Interviewer: The target is a bacterial DUF1273 family protein.

Target sequence: MQAFLTGHRNIDRTRKRDIKRLIEAALYQYDIDRVYCGMARGFDLVAADVLQNLGIKVFAVLPCRPQFQCYKWTKDDKDYYNKVLNLCTNKVVLTDKYYDGCLNQRNLWMIARSQVCISCYDGRKSGGTYHAINHSRHLDRINFDPVLKQISLIERAYVQLNLF

Starting minibinder: MNLSEPQKAFLRNMVADFMEVIREGGSSEAARQRRMRWHLAILAFTEEYGKTDPIQRAFAAELKRAAGDDRAVEAVLQRMYRVLAQ

Predicted complex (target, then binder):
Amino acid sequence: MQAFLTGHRNIDRTRKRDIKRLIEAALYQYDIDRVYCGMARGFDLVAADVLQNLGIKVFAVLPCRPQFQCYKWTKDDKDYYNKVLNLCTNKVVLTDKYYDGCLNQRNLWMIARSQVCISCYDGRKSGGTYHAINHSRHLDRINFDPVLKQISLIERAYVQLNLF
Amino acid sequence: MNLSEPQKAFLRNMVADFMEVIREGGSSEAARQRRMRWHLAILAFTEEYGKTDPIQRAFAAELKRAAGDDRAVEAVLQRMYRVLAQ
Repeated sequence: MQAFLTGHRNIDRTRKRDIKRLIEAALYQYDIDRVYCGMARGFDLVAADVLQNLGIKVFAVLPCRPQFQCYKWTKDDKDYYNKVLNLCTNKVVLTDKYYDGCLNQRNLWMIARSQVCISCYDGRKSGGTYHAINHSRHLDRINFDPVLKQISLIERAYVQLNLF
Repeated sequence: MNLSEPQKAFLRNMVADFMEVIREGGSSEAARQRRMRWHLAILAFTEEYGKTDPIQRAFAAELKRAAGDDRAVEAVLQRMYRVLAQ
């Protein structure tokens, strides 16, 4: 199976133990052999780092070239991004420069190719994590709620396109 | 059409990829689920762009009507690819 990552930007390496619990639960629940990562700050990088330490292939899906995605990031965040990126088994760069909507397009690119969503989401109704989850309700999801500190399995919603 | 060149290139490539998924075919549940996931992803793009682009809004409607008919879906995708390549 292939999974994609989505989660909040304010999840740093101090949460690595909790993120490892999430990733280990995901690997127990699903036969995951590759994970798509959008390489956003926060959850994406921490989860990708954990996956790589467990020997799971991480496929980097960049919304734009690193110099534009990481513009005005701190040195520490850029260094962590580069560490994770260098260990990815595959990479795609979806566009040259940043443009409005390229982050949402990156999410949809991963969703089309995935069977499972691994998320770090607190239920907020805005932002990139909300967008990715709202467009992937037809996938099974395993979530870590960073406020409640709970791992949950969310069964996919039945989707009927009037075609089944 | 109100799409920028990067937006057109991105959607064009996604449309091309979905056409390959349709052409792979297959009657297994896994194959049907794969086509369903791609169909939903392309609809999400065309509905998002269709908020400000009547051409993409029309394609979203056509994709919904073609749902469940792989040959009809492929025909819509071929037209979408041509429009996005202009």

All structures and outcomes here are predicted rather than measured.

The first trial makes the replacement p.Ala41Ser in the binder's second helix. How does it fare?

Designer: It is predicted to be very damaging. Serine rests against target Ala112 as alanine does, but binder Trp38 loses its hydrogen bond to the Ala112 backbone. The added hydroxyl may be a poor match for a snug, nonpolar spot.

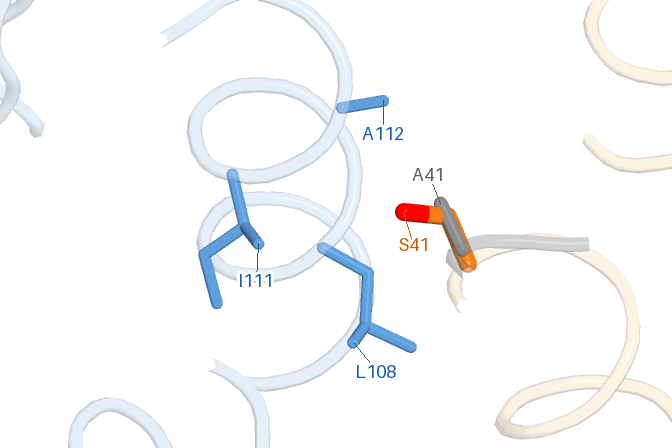
The p.Ala41Ser site, with the old side chain gray, the new one orange, and target Leu108, Ile111 and Ala112 blue. The close-ups each come from a single predicted structure, whose polar contacts are dashed; a bond that most other predictions lack is treated as absent in the text.

Interviewer: What about p.Gly68Arg, in a binder loop?

Designer: This is also predicted to be severely damaging. Glycine has no consistent target contact, yet with arginine the binder cannot be placed reliably. The contacts don't explain this, though the loop may need glycine's backbone freedom.

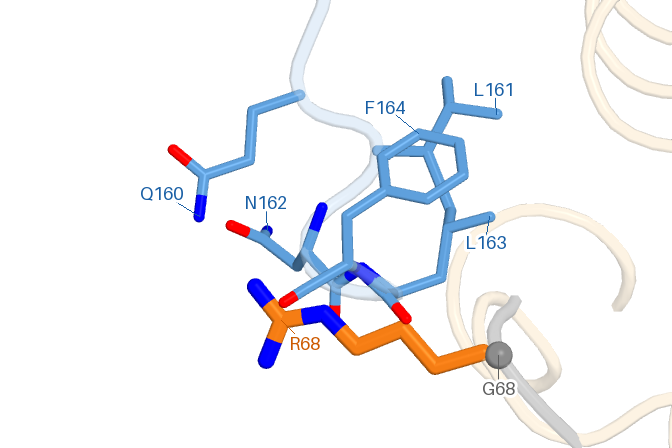
The p.Gly68Arg variant laid onto the earlier pose, beside target Leu161, Leu163 and Phe164.

Interviewer: And p.Trp38Asp, in the second helix?

Designer: Heavy damage is predicted. Tryptophan lies against target Ala112 and Arg113 and hydrogen-bonds to the Ala112 backbone, whereas aspartate leaves the binding arrangement uncertain. A short carboxylate probably replaces neither the ring's broad surface nor its hydrogen-bond donor.

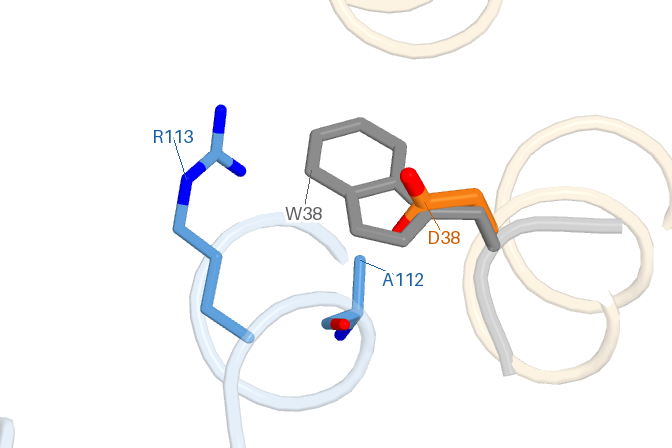
The p.Trp38Asp variant overlaid on the earlier pose, with target Ala112 and Arg113.

Interviewer: In the first helix, what does p.Phe10Leu do?

Designer: It is predicted to be damaging. Phenylalanine touches target Leu94, Gln105 and Trp109. Leucine keeps Leu94 but trades the others for target Thr95, which binder Pro6 now meets too. Hydrophobicity alone seems insufficient without the aromatic ring's reach.

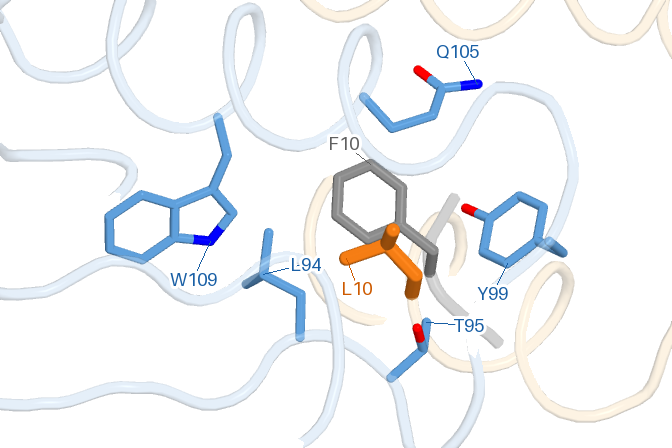
The p.Phe10Leu site among target Leu94, Thr95, Gln105 and Trp109.

Interviewer: How does p.Leu43Arg, in the second helix, compare with the running best?

Designer: It is predicted to be highly damaging. Leucine only grazes target Leu161, but arginine yields no dependable complex. So slight a contact hardly explains the result, and a long, charged side chain may instead disturb local packing.

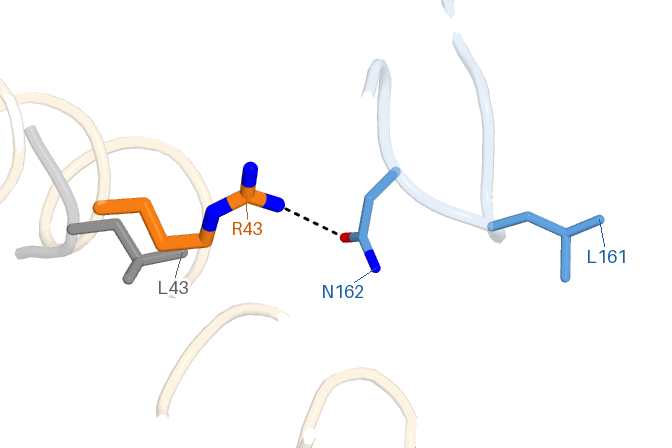
The p.Leu43Arg site with target Leu161 and Asn162.

Interviewer: What happens with p.Phe10Gln?

Designer: The prediction is severe damage. Where the ring meets target Leu94, Gln105 and Trp109, glutamine gives no trustworthy fit. Its polar amide presumably suits this largely hydrophobic patch even less than leucine does.

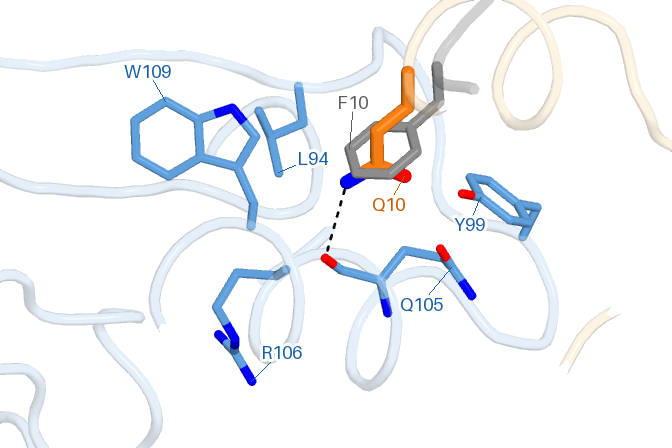
The p.Phe10Gln site near target Leu94, Gln105 and Trp109.

Interviewer: And p.Gln7Arg, about a turn earlier in that helix?

Designer: That is predicted to be very damaging. Glutamine leans on target Tyr99, while the arginine variant has no convincing placement. Arginine can stack on tyrosine in general, so its length or charge may be unsuitable at this particular spot.

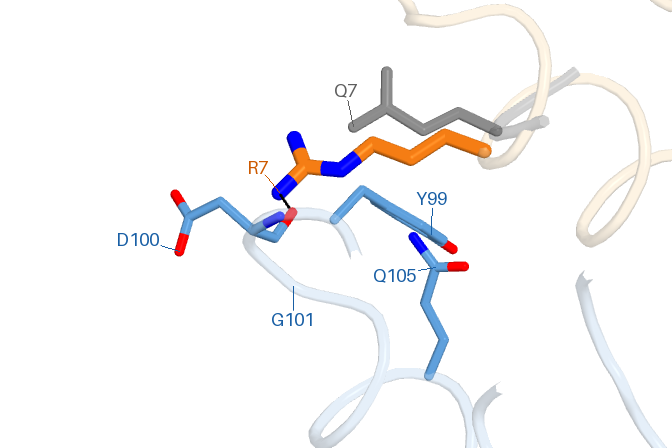
The p.Gln7Arg site alongside target Tyr99, Asp100 and Gln105.

Interviewer: What comes of p.Leu40Ala, in the second helix?

Designer: A strongly damaging effect is predicted. Leucine nestles against target His138, Val159 and Leu161, and with alanine the binder's position becomes doubtful. A methyl group is probably too short to fill that space.

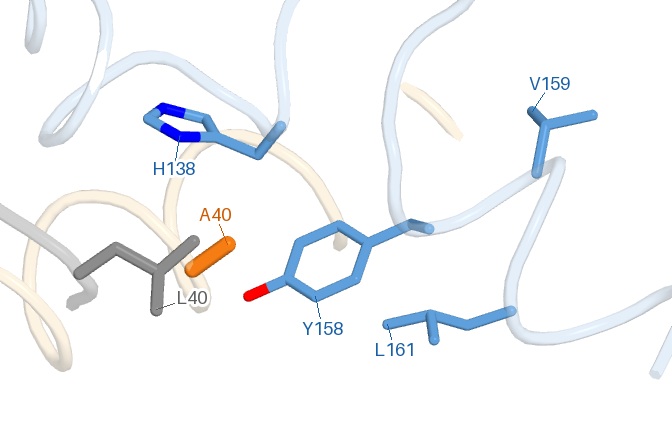
The p.Leu40Ala site with target His138, Val159 and Leu161.

Interviewer: How about p.Phe10Lys?

Designer: It is predicted to be severely damaging. Phenylalanine's fit against target Leu94, Gln105 and Trp109 gives way to an uncertain complex. Together, the replacements here suggest that an aromatic ring suits the patch best, a smaller hydrophobe less well, and polar or charged groups poorly.

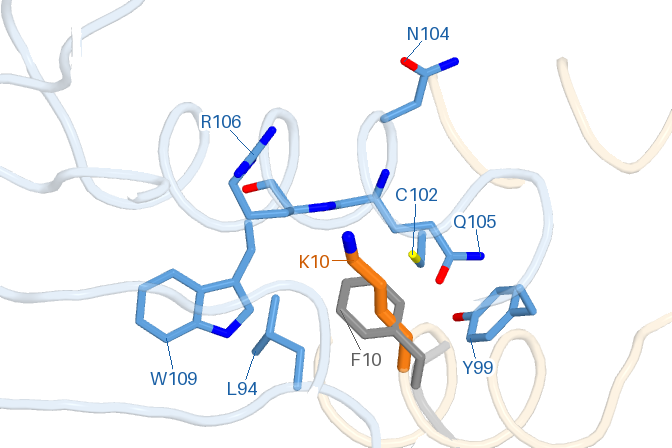
The p.Phe10Lys variant set onto the earlier pose, near target Leu94, Gln105, Arg106 and Trp109.

Interviewer: What is the outcome for p.Ala41Phe?

Designer: This replacement is predicted to be highly damaging. Alanine sits close against target Ala112, and phenylalanine leaves no reliable binding arrangement. The ring likely crowds the site, consistent with serine's difficulty in the same place.

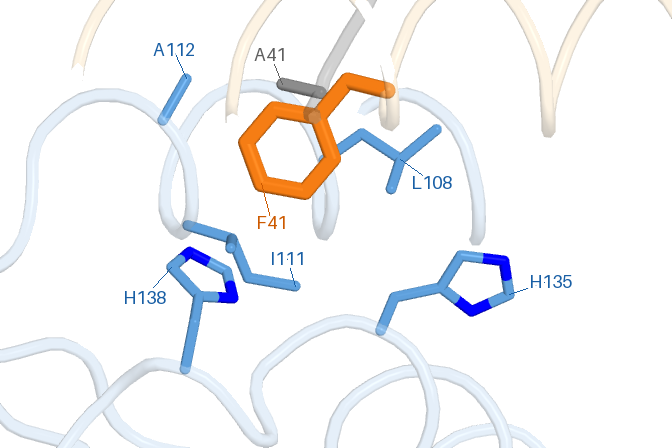
The p.Ala41Phe site among target Leu108, Ala112, His135 and His138.

Interviewer: And p.His39Tyr, also in the second helix?

Designer: It is predicted to be strongly advantageous, and this variant replaces the starting design as the running best. Histidine contacts target Leu161, whereas tyrosine meets Phe164, at the end of the target chain. Binder Leu40 and Ala67 also lose touch with Leu161. The target's tail seems to settle differently, and pairing the aromatic rings may more than repay those losses.

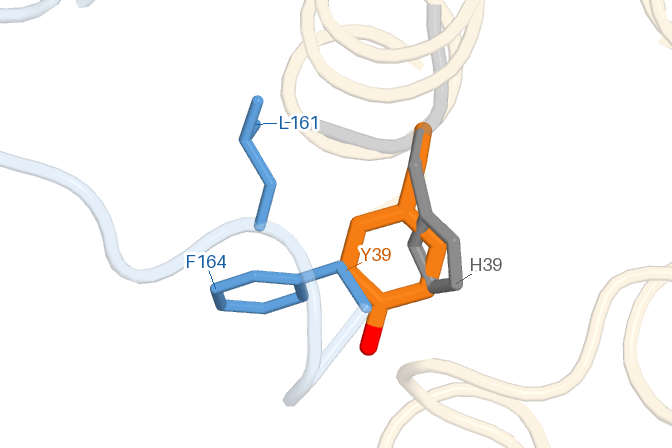
The p.His39Tyr site with target Leu161 and Phe164.

Interviewer: With Tyr39 carried forward, how does p.Ala41Ser fare?

Designer: Again it is predicted to be very damaging. Serine keeps alanine's contact with target Ala112 and even adds a hydrogen bond to its backbone, so the contacts alone don't explain the result. Perhaps that bond cannot offset the cost of stripping water from a hydroxyl and squeezing it in.

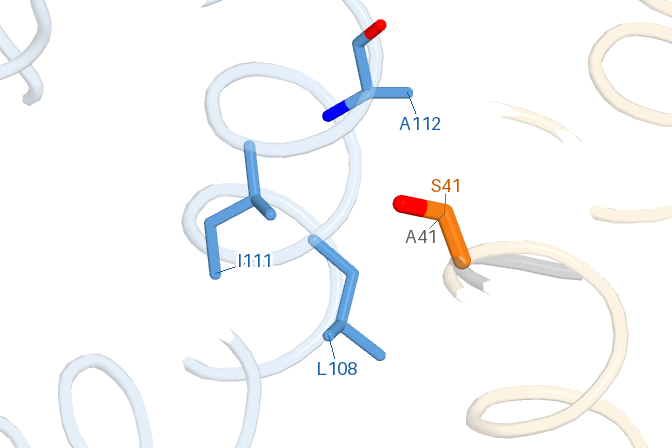
The p.Ala41Ser site beside target Leu108, Ile111 and Ala112.

Interviewer: What does p.Leu40Pro do?

Designer: Severe damage is predicted. In the running best, leucine still rests on target His138, but the proline variant cannot be positioned with confidence. Like alanine, proline lacks leucine's reach, and having no backbone amide hydrogen, it may also distort the second helix.

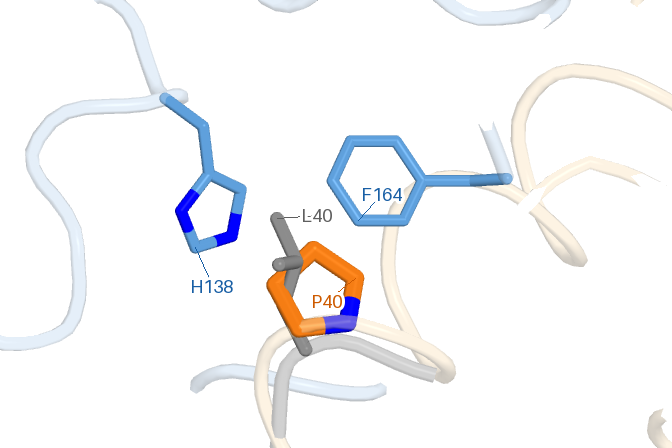
The p.Leu40Pro variant superimposed on the earlier pose, with target His138 and Phe164.

Interviewer: What about p.Met14Leu, in the first helix?

Designer: It is predicted to be strongly damaging. Methionine lies against target Trp109, while leucine gives no well-defined complex. Both are hydrophobic, but a flexible, sulfur-containing chain may follow the tryptophan ring in a way that a branched one cannot.

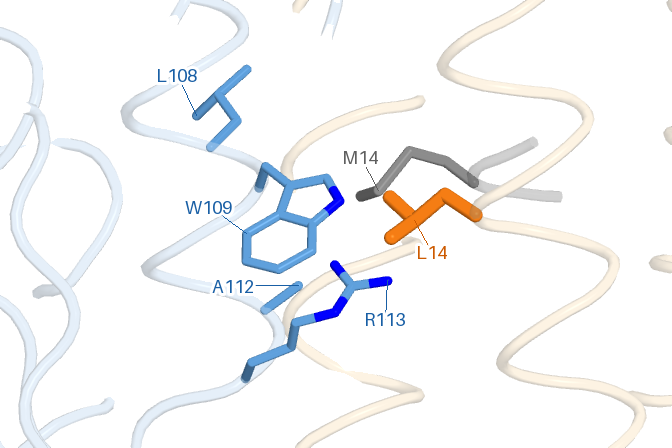
The p.Met14Leu site near target Leu108, Trp109, Ala112 and Arg113.

Interviewer: And p.Asp70Pro, in the fourth helix?

Designer: This is predicted to be advantageous, and it joins the running best. Aspartate has no lasting target contact, and proline only brushes target Phe164, but binder Phe18 and Val73 now press against that ring as well. The benefit may be indirect: near the start of a helix, where it often fits well, proline could steady the backbone while removing a charge from beside a hydrophobic group.

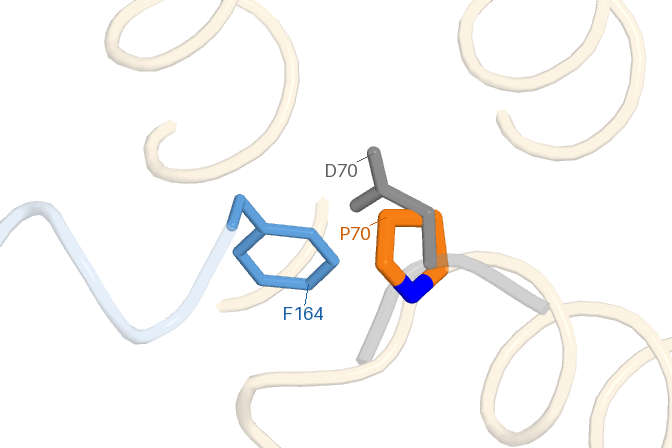
The p.Asp70Pro site with target Phe164.

Interviewer: Where does that leave the design?

Designer: The overall best carries p.His39Tyr and p.Asp70Pro. Together they are predicted to be strongly advantageous over the start, with a confidently modelled interface.

Final sequence: MNLSEPQKAFLRNMVADFMEVIREGGSSEAARQRRMRWYLAILAFTEEYGKTDPIQRAFAAELKRAAGDPRAVEAVLQRMYRVLAQ

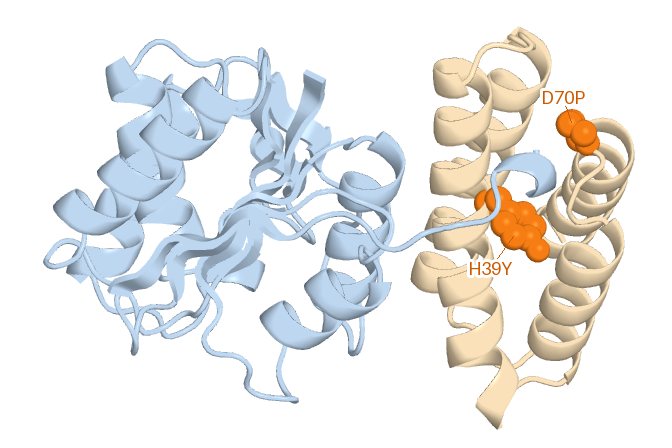
The whole final complex, with the target pale blue, the binder pale orange, and the side chains from p.His39Tyr and p.Asp70Pro as orange spheres.

Interviewer: What does this target want from a binder?

Designer: On the binder's first helix, the predictions favor glutamine at position 7 against target Tyr99, aromatic Phe10 against target Gln105 and Trp109, and flexible Met14 on that same tryptophan. On the second, they favor broad Trp38 and tiny, nonpolar Ala41 around target Ala112, with Leu40 reaching target His138. Binder Asp17 forms a salt bridge with target Arg113, and binder Ala44, Phe45 and Tyr49 cover the area around target Gln105, Leu108 and His135, though no trial tests those positions.

The predictions also favor enclosing the target's terminal Phe164 with aromatic and nonpolar binder side chains, notably Tyr39, Phe18 and Val73, with Pro70 nearby. In the final model, binder Arg35 hydrogen-bonds to that residue's backbone, and binder Gly68 makes a backbone hydrogen bond with target Leu163.

They disfavor arginine at binder positions 7, 43 and 68, giving up the rings at 10 and 38, leucine's branching at 14, a short side chain or proline at 40, and added bulk or polarity at 41.